Substitutions in an antibody Fv against thioredoxin

The target is thioredoxin from Gammaproteobacteria: MSQIESLQGKEVTVLFGTWCHDSEREVPRLFKLLDQSEVDLQNLTLFAVDRKKTDPDGFAARLELQYTPTIIVSEGGQEIARIIERPLEGLATDLQSQLSP

The starting Fv, numbered sequentially along each chain: VH: EVQLQESGPSLVKPSQTLSLTCSVTGDTNKALSLSWIRKFPGNKLEYMGYISRKGSTTYHPSLKSRISITRDTSKNQHYLQLSSVTTEDTATYYCANWGLSYWGEGTLVTVSA VL: DIVLTQSPATLSVTPGDSVSLSCRASQSIFGVLHWYQQKSHESPRLLIKYADELESGIPSRFSGSGSGTDFTLSINSVETEDFGMYFCQQNLQKPSTFGGGTKLEIK

Structure prediction before any mutation:
Amino acid sequence: MSQIESLQGKEVTVLFGTWCHDSEREVPRLFKLLDQSEVDLQNLTLFAVDRKKTDPDGFAARLELQYTPTIIVSEGGQEIARIIERPLEGLATDLQSQLSP
Amino acid sequence: EVQLQESGPSLVKPSQTLSLTCSVTGDTNKALSLSWIRKFPGNKLEYMGYISRKGSTTYHPSLKSRISITRDTSKNQHYLQLSSVTTEDTATYYCANWGLSYWGEGTLVTVSA
Amino acid sequence: DIVLTQSPATLSVTPGDSVSLSCRASQSIFGVLHWYQQKSHESPRLLIKYADELESGIPSRFSGSGSGTDFTLSINSVETEDFGMYFCQQNLQKPSTFGGGTKLEIK
């Protein structure tokens, strides 16, 4: 299917809930996309939140988490793309659209 | 249809640099990105690192100060260098493609005085 | 690092038996877990990707299941060619890590 080479060298943070069916569906899809594209991320952070979509240190709140999973792409510490809950047109398409200049 | 073959010395002395070559034949485009894995005595596998299709490298954190993975695309060869070896680096070394679906035959490297 | 714990360490069976091998992760890896077979004097061979996707060319007597932290490789009616080592691997977080292996041997 689609490849997303524009993720090469980027930072990815995934906010998810272990209680969340959408997270269980979307997280493996992200990894299959990365594998098919042979993308090597600068960093990958998987961050679990509780059923209220919070964490003790307020990390989710600072990232303005509304739904799980949320996939955040960053470069140099700055957010450059975000997929909330599920992609609209497909993970590769939605990310590529947000990452294109 | 891609074939991978490791080569290099089977015996290396402590403090020296271990140097291995992975030669790629057949459908060489399927192994532009390549991983190195080693198997210690006692059947413990360690993913050492890889070089991507674009040439960027990622290393196991415990090895990053002494490992180098490089390639020469004109020769269809990849190289592993591991400096300052100790007897704890004795292992069978493998190269494998990105998805770990094609593996070399492996080469045993013994580090001994 | 994500630790994968495989059990049992050794499983002694007679050909024709059905067996299950366990791999447990120290934290959720969702389903980003792969299974490999390694026979004596051979290189590892990929059997299953993403917990339950059988690799092309692998006999259908092999199957995988699990998600989260608890994963199983099942072999229905073990054949003599199946004896050897089995490893699980997580590829969710770097460094990618392997389990300690299960040796499948003839009783």

Every structure and binding outcome here comes from computation, not measurement.

Q: Heavy-chain Tyr50 hydrogen-bonds to and rests against target Asp40. Is Tyr50Trp likely to hurt the interaction?

A: No, predicted binding stays about the same, so the starting design remains the baseline. Trp keeps the packing without the hydrogen bond, suggesting that this bond contributes little.

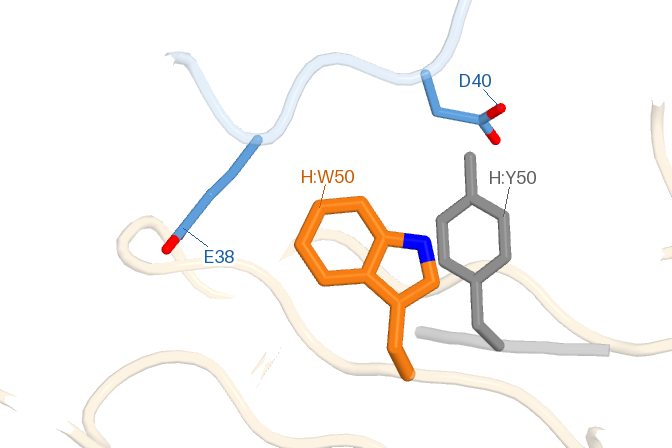
Heavy-chain Tyr50Trp near target Glu38 and Asp40, with the old side chain gray, the new one orange and target residues blue. Throughout, dashed lines are the polar contacts of just the one model drawn; the description keeps to bonds found in a majority of the models.

Q: Light-chain Phe30 lies against target Phe16, Ser23, Glu24, Val27 and Pro28. Would you expect Phe30Ile to help engagement?

A: No, predicted binding is far weaker, and the baseline stands. The variant has no reliable pose. A short, branched side chain probably cannot cover this patch as the flat ring does.

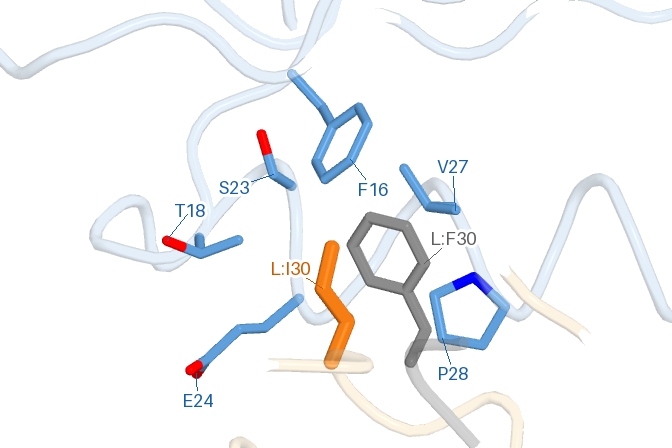
Light-chain Phe30Ile with target Phe16, Val27 and Pro28.

Q: Heavy-chain Ser56 only grazes target Gln8 and Asp40. Is Ser56Tyr worth synthesizing for tighter binding?

A: Probably not; predicted binding looks unchanged, and Ser stays. Tyr merely brushes Asp40, so its extra bulk apparently finds little use.

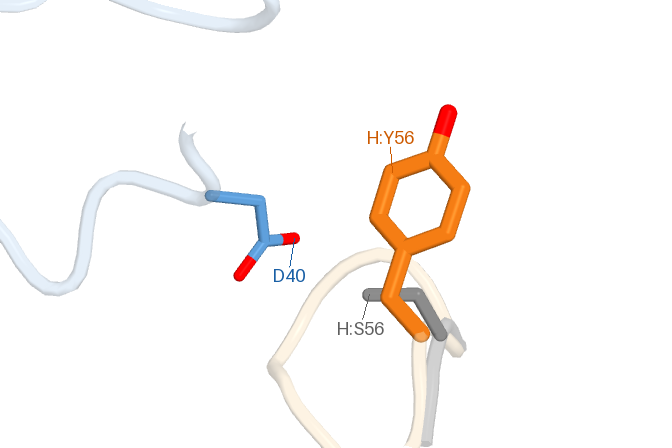
Heavy-chain Ser56Tyr near target Asp40, with the old binder overlaid on the new pose.

Q: Light-chain Tyr50 leans on target Lys32 and hydrogen-bonds to Asp35. Does Tyr50Asn strengthen the hold?

A: No, modelled binding gets much weaker, and Tyr stays. No dependable pose emerges. Asn can form hydrogen bonds, but probably lacks the reach and surface to serve both helix residues.

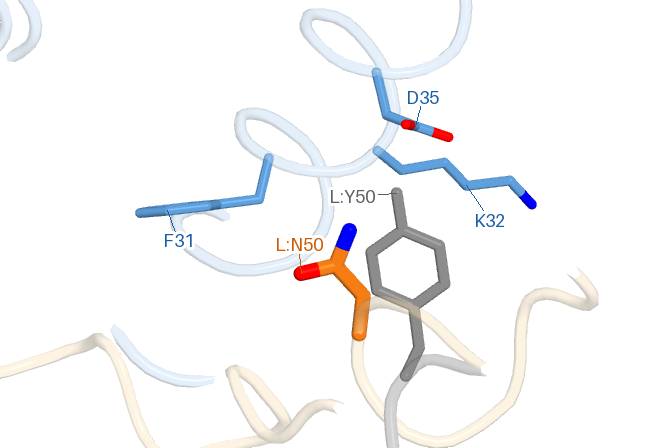
Light-chain Tyr50Asn with target Phe31, Lys32 and Asp35.

Q: Light-chain Val32 sits against target Phe31. Relative to the baseline, is Val32Ile a tighter or a looser binder?

A: Neither; predicted affinity roughly matches, so Val stays. Ile touches Pro28 as well as Phe31. The site seems to accept one more carbon without rewarding it.

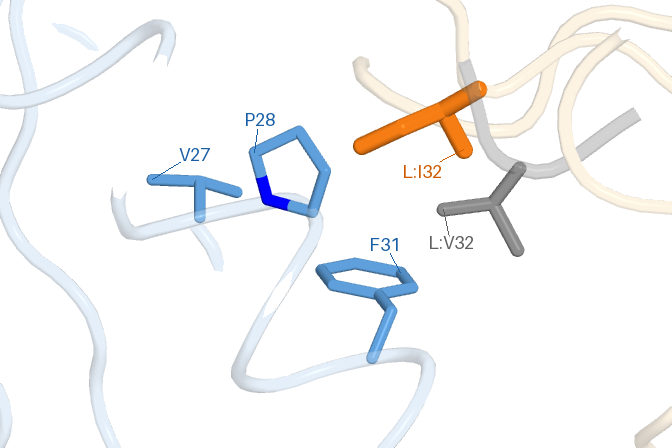
Light-chain Val32Ile with target Val27, Pro28 and Phe31.

Q: Heavy-chain Thr57 has no lasting target contact, while light-chain Phe30 covers the patch around target Phe16 and Val27. Could Thr57Val with Phe30Trp boost binding?

A: No, the pair is predicted to reduce it sharply and is dropped. The pose becomes uncertain. Trp may be too large for the patch, though this step cannot separate the two substitutions.

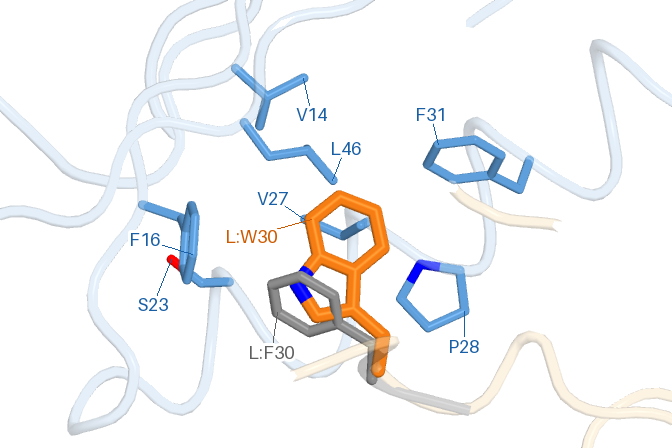
Light-chain Phe30Trp near target Phe16, Val27 and Pro28, with the variant overlaid on the earlier pose.

Q: Light-chain Val32 contacts target Phe31, which light-chain Asn91 just skims. Is Val32Tyr with Asn91Ile likely to hurt the interaction?

A: Yes, it is predicted to hurt badly, and neither is kept. The complex cannot be modelled with confidence. Added bulk may crowd Phe31, but either substitution could be responsible.

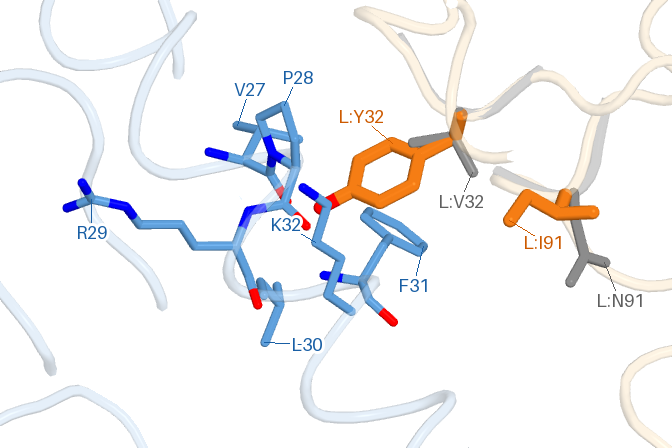
Light-chain Val32Tyr and Asn91Ile near target Pro28 and Phe31, with the variant overlaid on the earlier pose.

Q: Heavy-chain Trp98 hydrogen-bonds to the side chain and backbone of target Asp35 and rests on Glu38. Would you expect Trp98Tyr to help engagement?

A: Yes, it is predicted to help, and it becomes the baseline. Tyr hydrogen-bonds to and lies against Asp35, while heavy-chain Lys54 gains a salt bridge with target Glu5. The smaller ring may let the heavy chain settle more favorably.

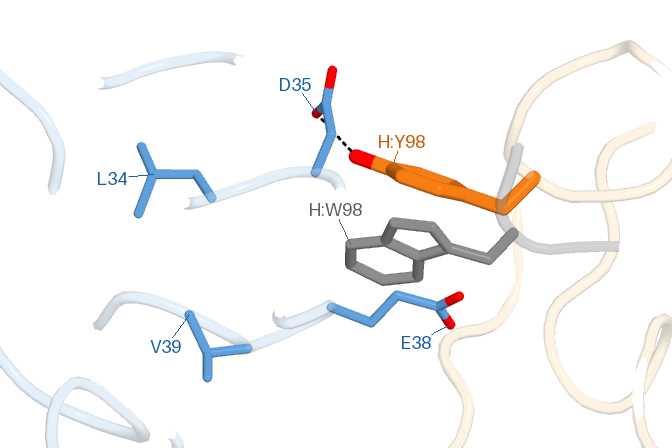
Heavy-chain Trp98Tyr with target Asp35 and Glu38.

Q: Light-chain Glu53 forms a salt bridge with target Lys32, and light-chain Leu92 nestles against target Phe31 and Leu46. Is Glu53Asp with Leu92Gly worth making?

A: No, it is expected to bind far worse, and the baseline stands. There is no trustworthy pose. Gly removes a hydrophobic side chain and Asp shortens the charge's reach; either or both may matter.

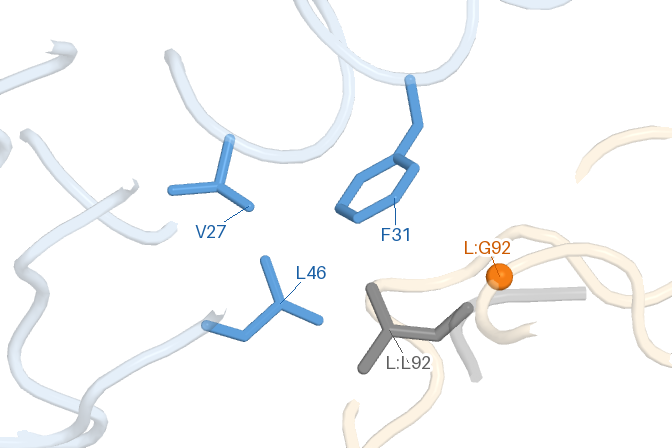
Light-chain Leu92Gly with target Val27, Phe31 and Leu46.

Q: Light-chain Phe30 spans target Phe16 and the helix from Ser23 to Pro28. Does Phe30Gln strengthen the hold?

A: No, predicted binding falls steeply, and Phe stays. No well-defined pose is found. A flexible, polar amide is probably a poor match for Phe16, Val27 and Pro28.

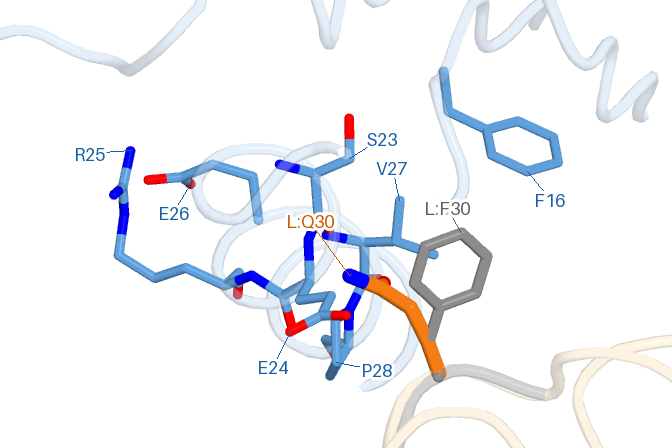
Light-chain Phe30Gln near target Phe16, Val27 and Pro28, with the variant overlaid on the earlier pose.

Q: Heavy-chain Ser33 hydrogen-bonds to target Glu38, and light-chain Phe30 covers the Phe16 patch. Is Ser33Pro with Phe30Leu tighter or looser than the baseline?

A: Much looser in the prediction, so both are dropped. Pro touches Glu38 without a hydrogen bond, and Leu reaches only Phe16 and Val27. Light-chain Val32 shifts from target Phe31 to Pro28, and light-chain Ser28 meets target Thr18. The lost bond and reduced coverage could both contribute.

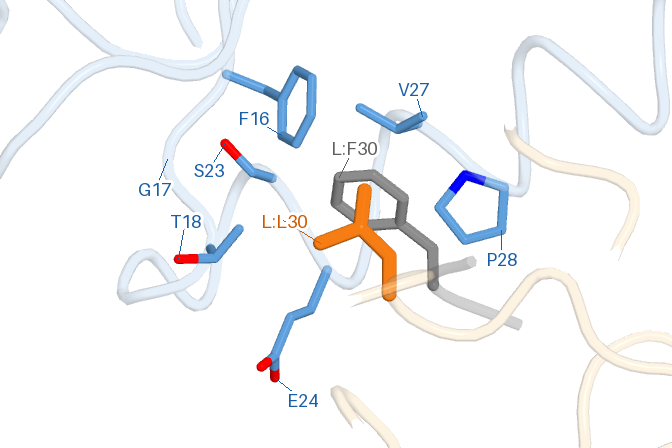
Light-chain Phe30Leu with target Phe16, Thr18 and Val27.

Q: In this baseline, heavy-chain Tyr50 scarcely reaches target Asp40. Could Tyr50Phe boost binding?

A: No, predicted binding stays about level, and Tyr is retained. Phe makes no persistent target contact. As with Trp, the hydroxyl seems dispensable.

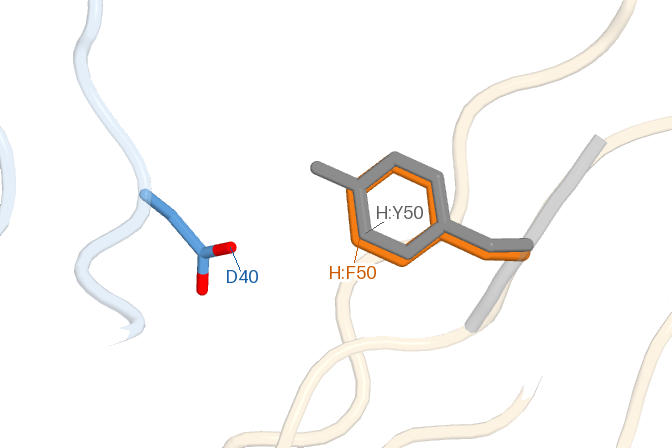
Heavy-chain Tyr50Phe near target Asp40.

Q: Light-chain Leu92 touches target Phe31 and Leu46. Is Leu92Phe likely to hurt the interaction?

A: No, it is predicted to help, and it joins the baseline. Phe keeps both contacts and adds target Phe16 and Val27, while light-chain Ser28 meets target Thr18. The larger ring probably fills this hydrophobic surface more completely.

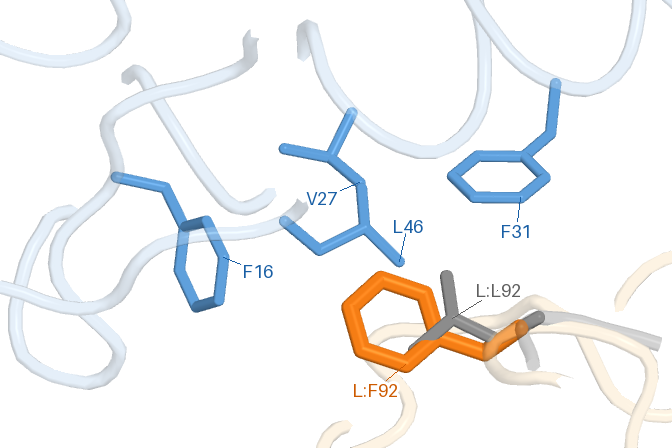
Light-chain Leu92Phe with target Phe16, Val27, Phe31 and Leu46.

Q: Neither heavy-chain Gly99 nor light-chain Gln93 consistently contacts the target in this baseline. Would you expect Gly99Arg with Gln93Tyr to help engagement?

A: Yes, modelled binding improves, and both are carried forward. Arg forms a salt bridge with target Glu38 and a hydrogen bond to the Asp35 backbone, while Tyr rests on target Leu46. Heavy-chain Tyr98 loses its hydrogen bond to Asp35. A positive charge plausibly suits this acidic stretch, but the credit cannot be divided.

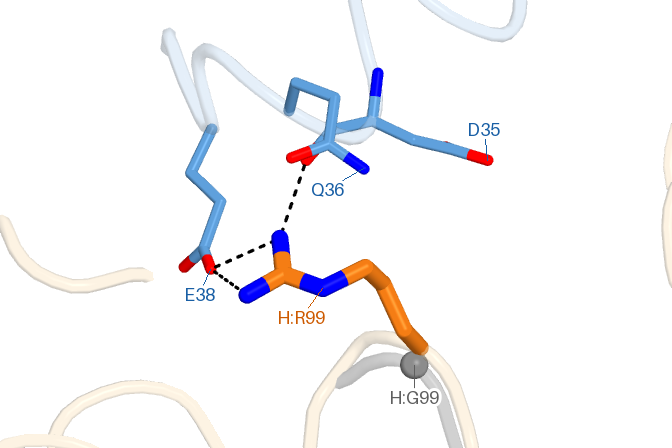
Heavy-chain Gly99Arg with target Asp35, Gln36 and Glu38.

Q: Heavy-chain Arg99 engages target Glu38 and the Asp35 backbone, and light-chain Phe30 covers its patch, now including target Thr18. Is Arg99Glu with Phe30Leu worth synthesizing?

A: No, it is predicted to bind worse, and the baseline stands. Glu only grazes Asp35, Leu contacts just Phe16, Glu24 and Val27, and heavy-chain Tyr98 leaves Glu38. Charge repulsion and thinner packing are both plausible causes.

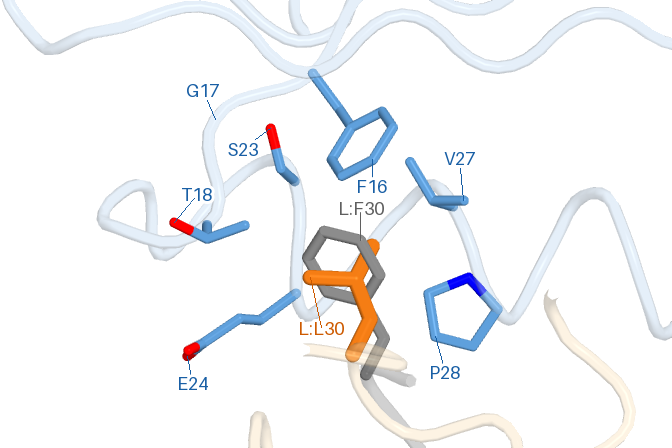
Light-chain Phe30Leu with target Phe16, Glu24 and Val27.

Q: Light-chain Gly31 lightly touches target Pro28. Does Gly31Trp strengthen the hold?

A: No, predicted binding weakens, and Trp is not kept. It lies against target Pro28, Arg29 and Lys32 and hydrogen-bonds to the Glu24 backbone. Light-chain Ser67 also bonds to Glu24, and light-chain Val32 meets Pro28. However, Val32 and light-chain Tyr50 both lose target Phe31, suggesting that the bulk displaces more valuable contacts.

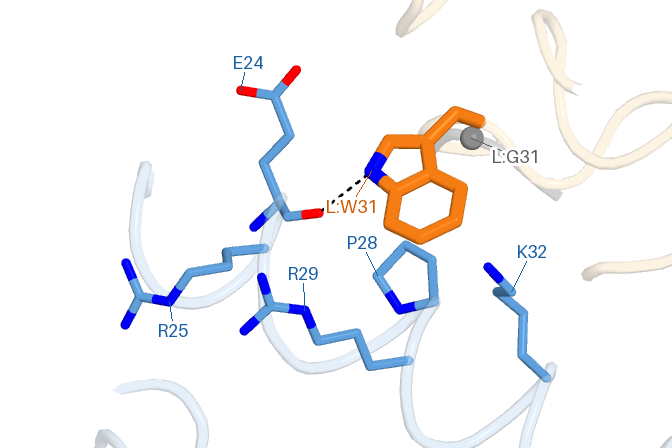
Light-chain Gly31Trp with target Glu24, Pro28, Arg29 and Lys32.

Q: Heavy-chain Ser52 hydrogen-bonds to target Asp40, and light-chain Gly31 skims target Pro28. Is Ser52Gly with Gly31Ser tighter or looser than the baseline?

A: Tighter, by prediction, and both join the baseline. Each new residue hardly contacts the target. However, the backbones of heavy-chain Arg53 and Lys54 now hydrogen-bond to Asp40, and Arg53 also bonds to the target's Glu38 backbone. Gly may let this loop close around Asp40, though neither substitution is tested alone.

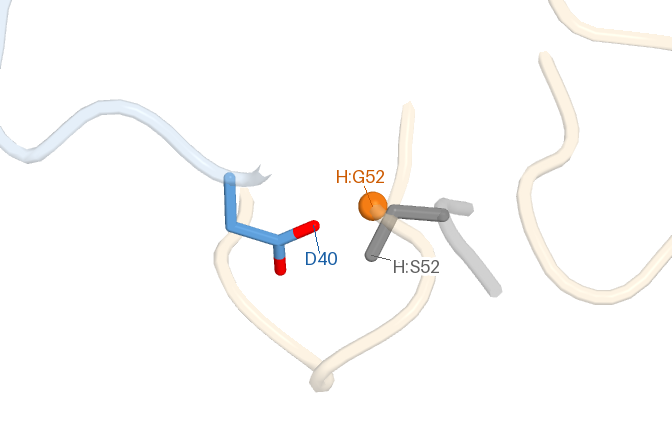
Heavy-chain Ser52Gly near target Asp40.

The best design overall carries heavy-chain Ser52Gly, Trp98Tyr and Gly99Arg with light-chain Gly31Ser, Leu92Phe and Gln93Tyr. It has a confidently modelled interface and is predicted to bind far better than the start.

Its sequence: VH: EVQLQESGPSLVKPSQTLSLTCSVTGDTNKALSLSWIRKFPGNKLEYMGYIGRKGSTTYHPSLKSRISITRDTSKNQHYLQLSSVTTEDTATYYCANYRLSYWGEGTLVTVSA VL: DIVLTQSPATLSVTPGDSVSLSCRASQSIFSVLHWYQQKSHESPRLLIKYADELESGIPSRFSGSGSGTDFTLSINSVETEDFGMYFCQQNFYKPSTFGGGTKLEIK

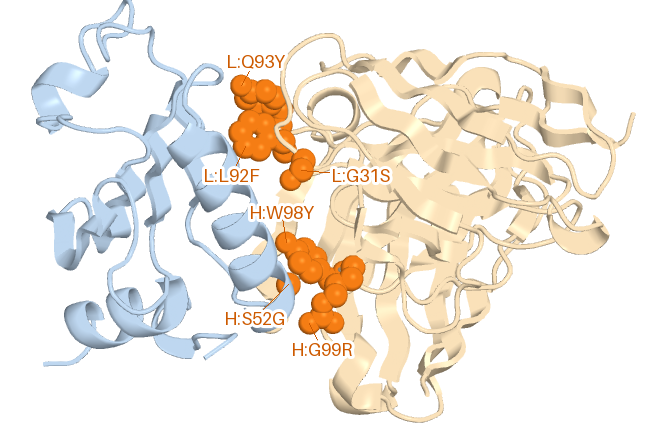
The final complex, with the target pale blue, the binder pale orange and side chains that differ from the start as orange spheres.

On the target's hydrophobic surface of Phe16, Val27, Pro28, Phe31 and Leu46, the predictions favor Phe at light-chain 30 and 92, with Val or Ile at light-chain 32. They also favor light-chain Tyr50 against target Phe31, Lys32 and Asp35, while light-chain Glu53 pairs with Lys32.

At target Asp35 and Glu38, they favor heavy-chain Tyr98, accompanied in the best design by positively charged Arg99 and hydrogen-bonding Ser33. Target Asp40 is held by backbone hydrogen bonds from heavy-chain 53 to 56, next to Gly52. The side chains tried at heavy-chain 50 and 56 make little predicted difference.

The predictions argue against replacing light-chain Phe30, shortening light-chain Tyr50 to Asn or putting a bulky residue at light-chain 31. With less certainty, because these come in pairs, they also discourage Tyr at light-chain 32, Gly at light-chain 92 and a negative charge at heavy-chain 99.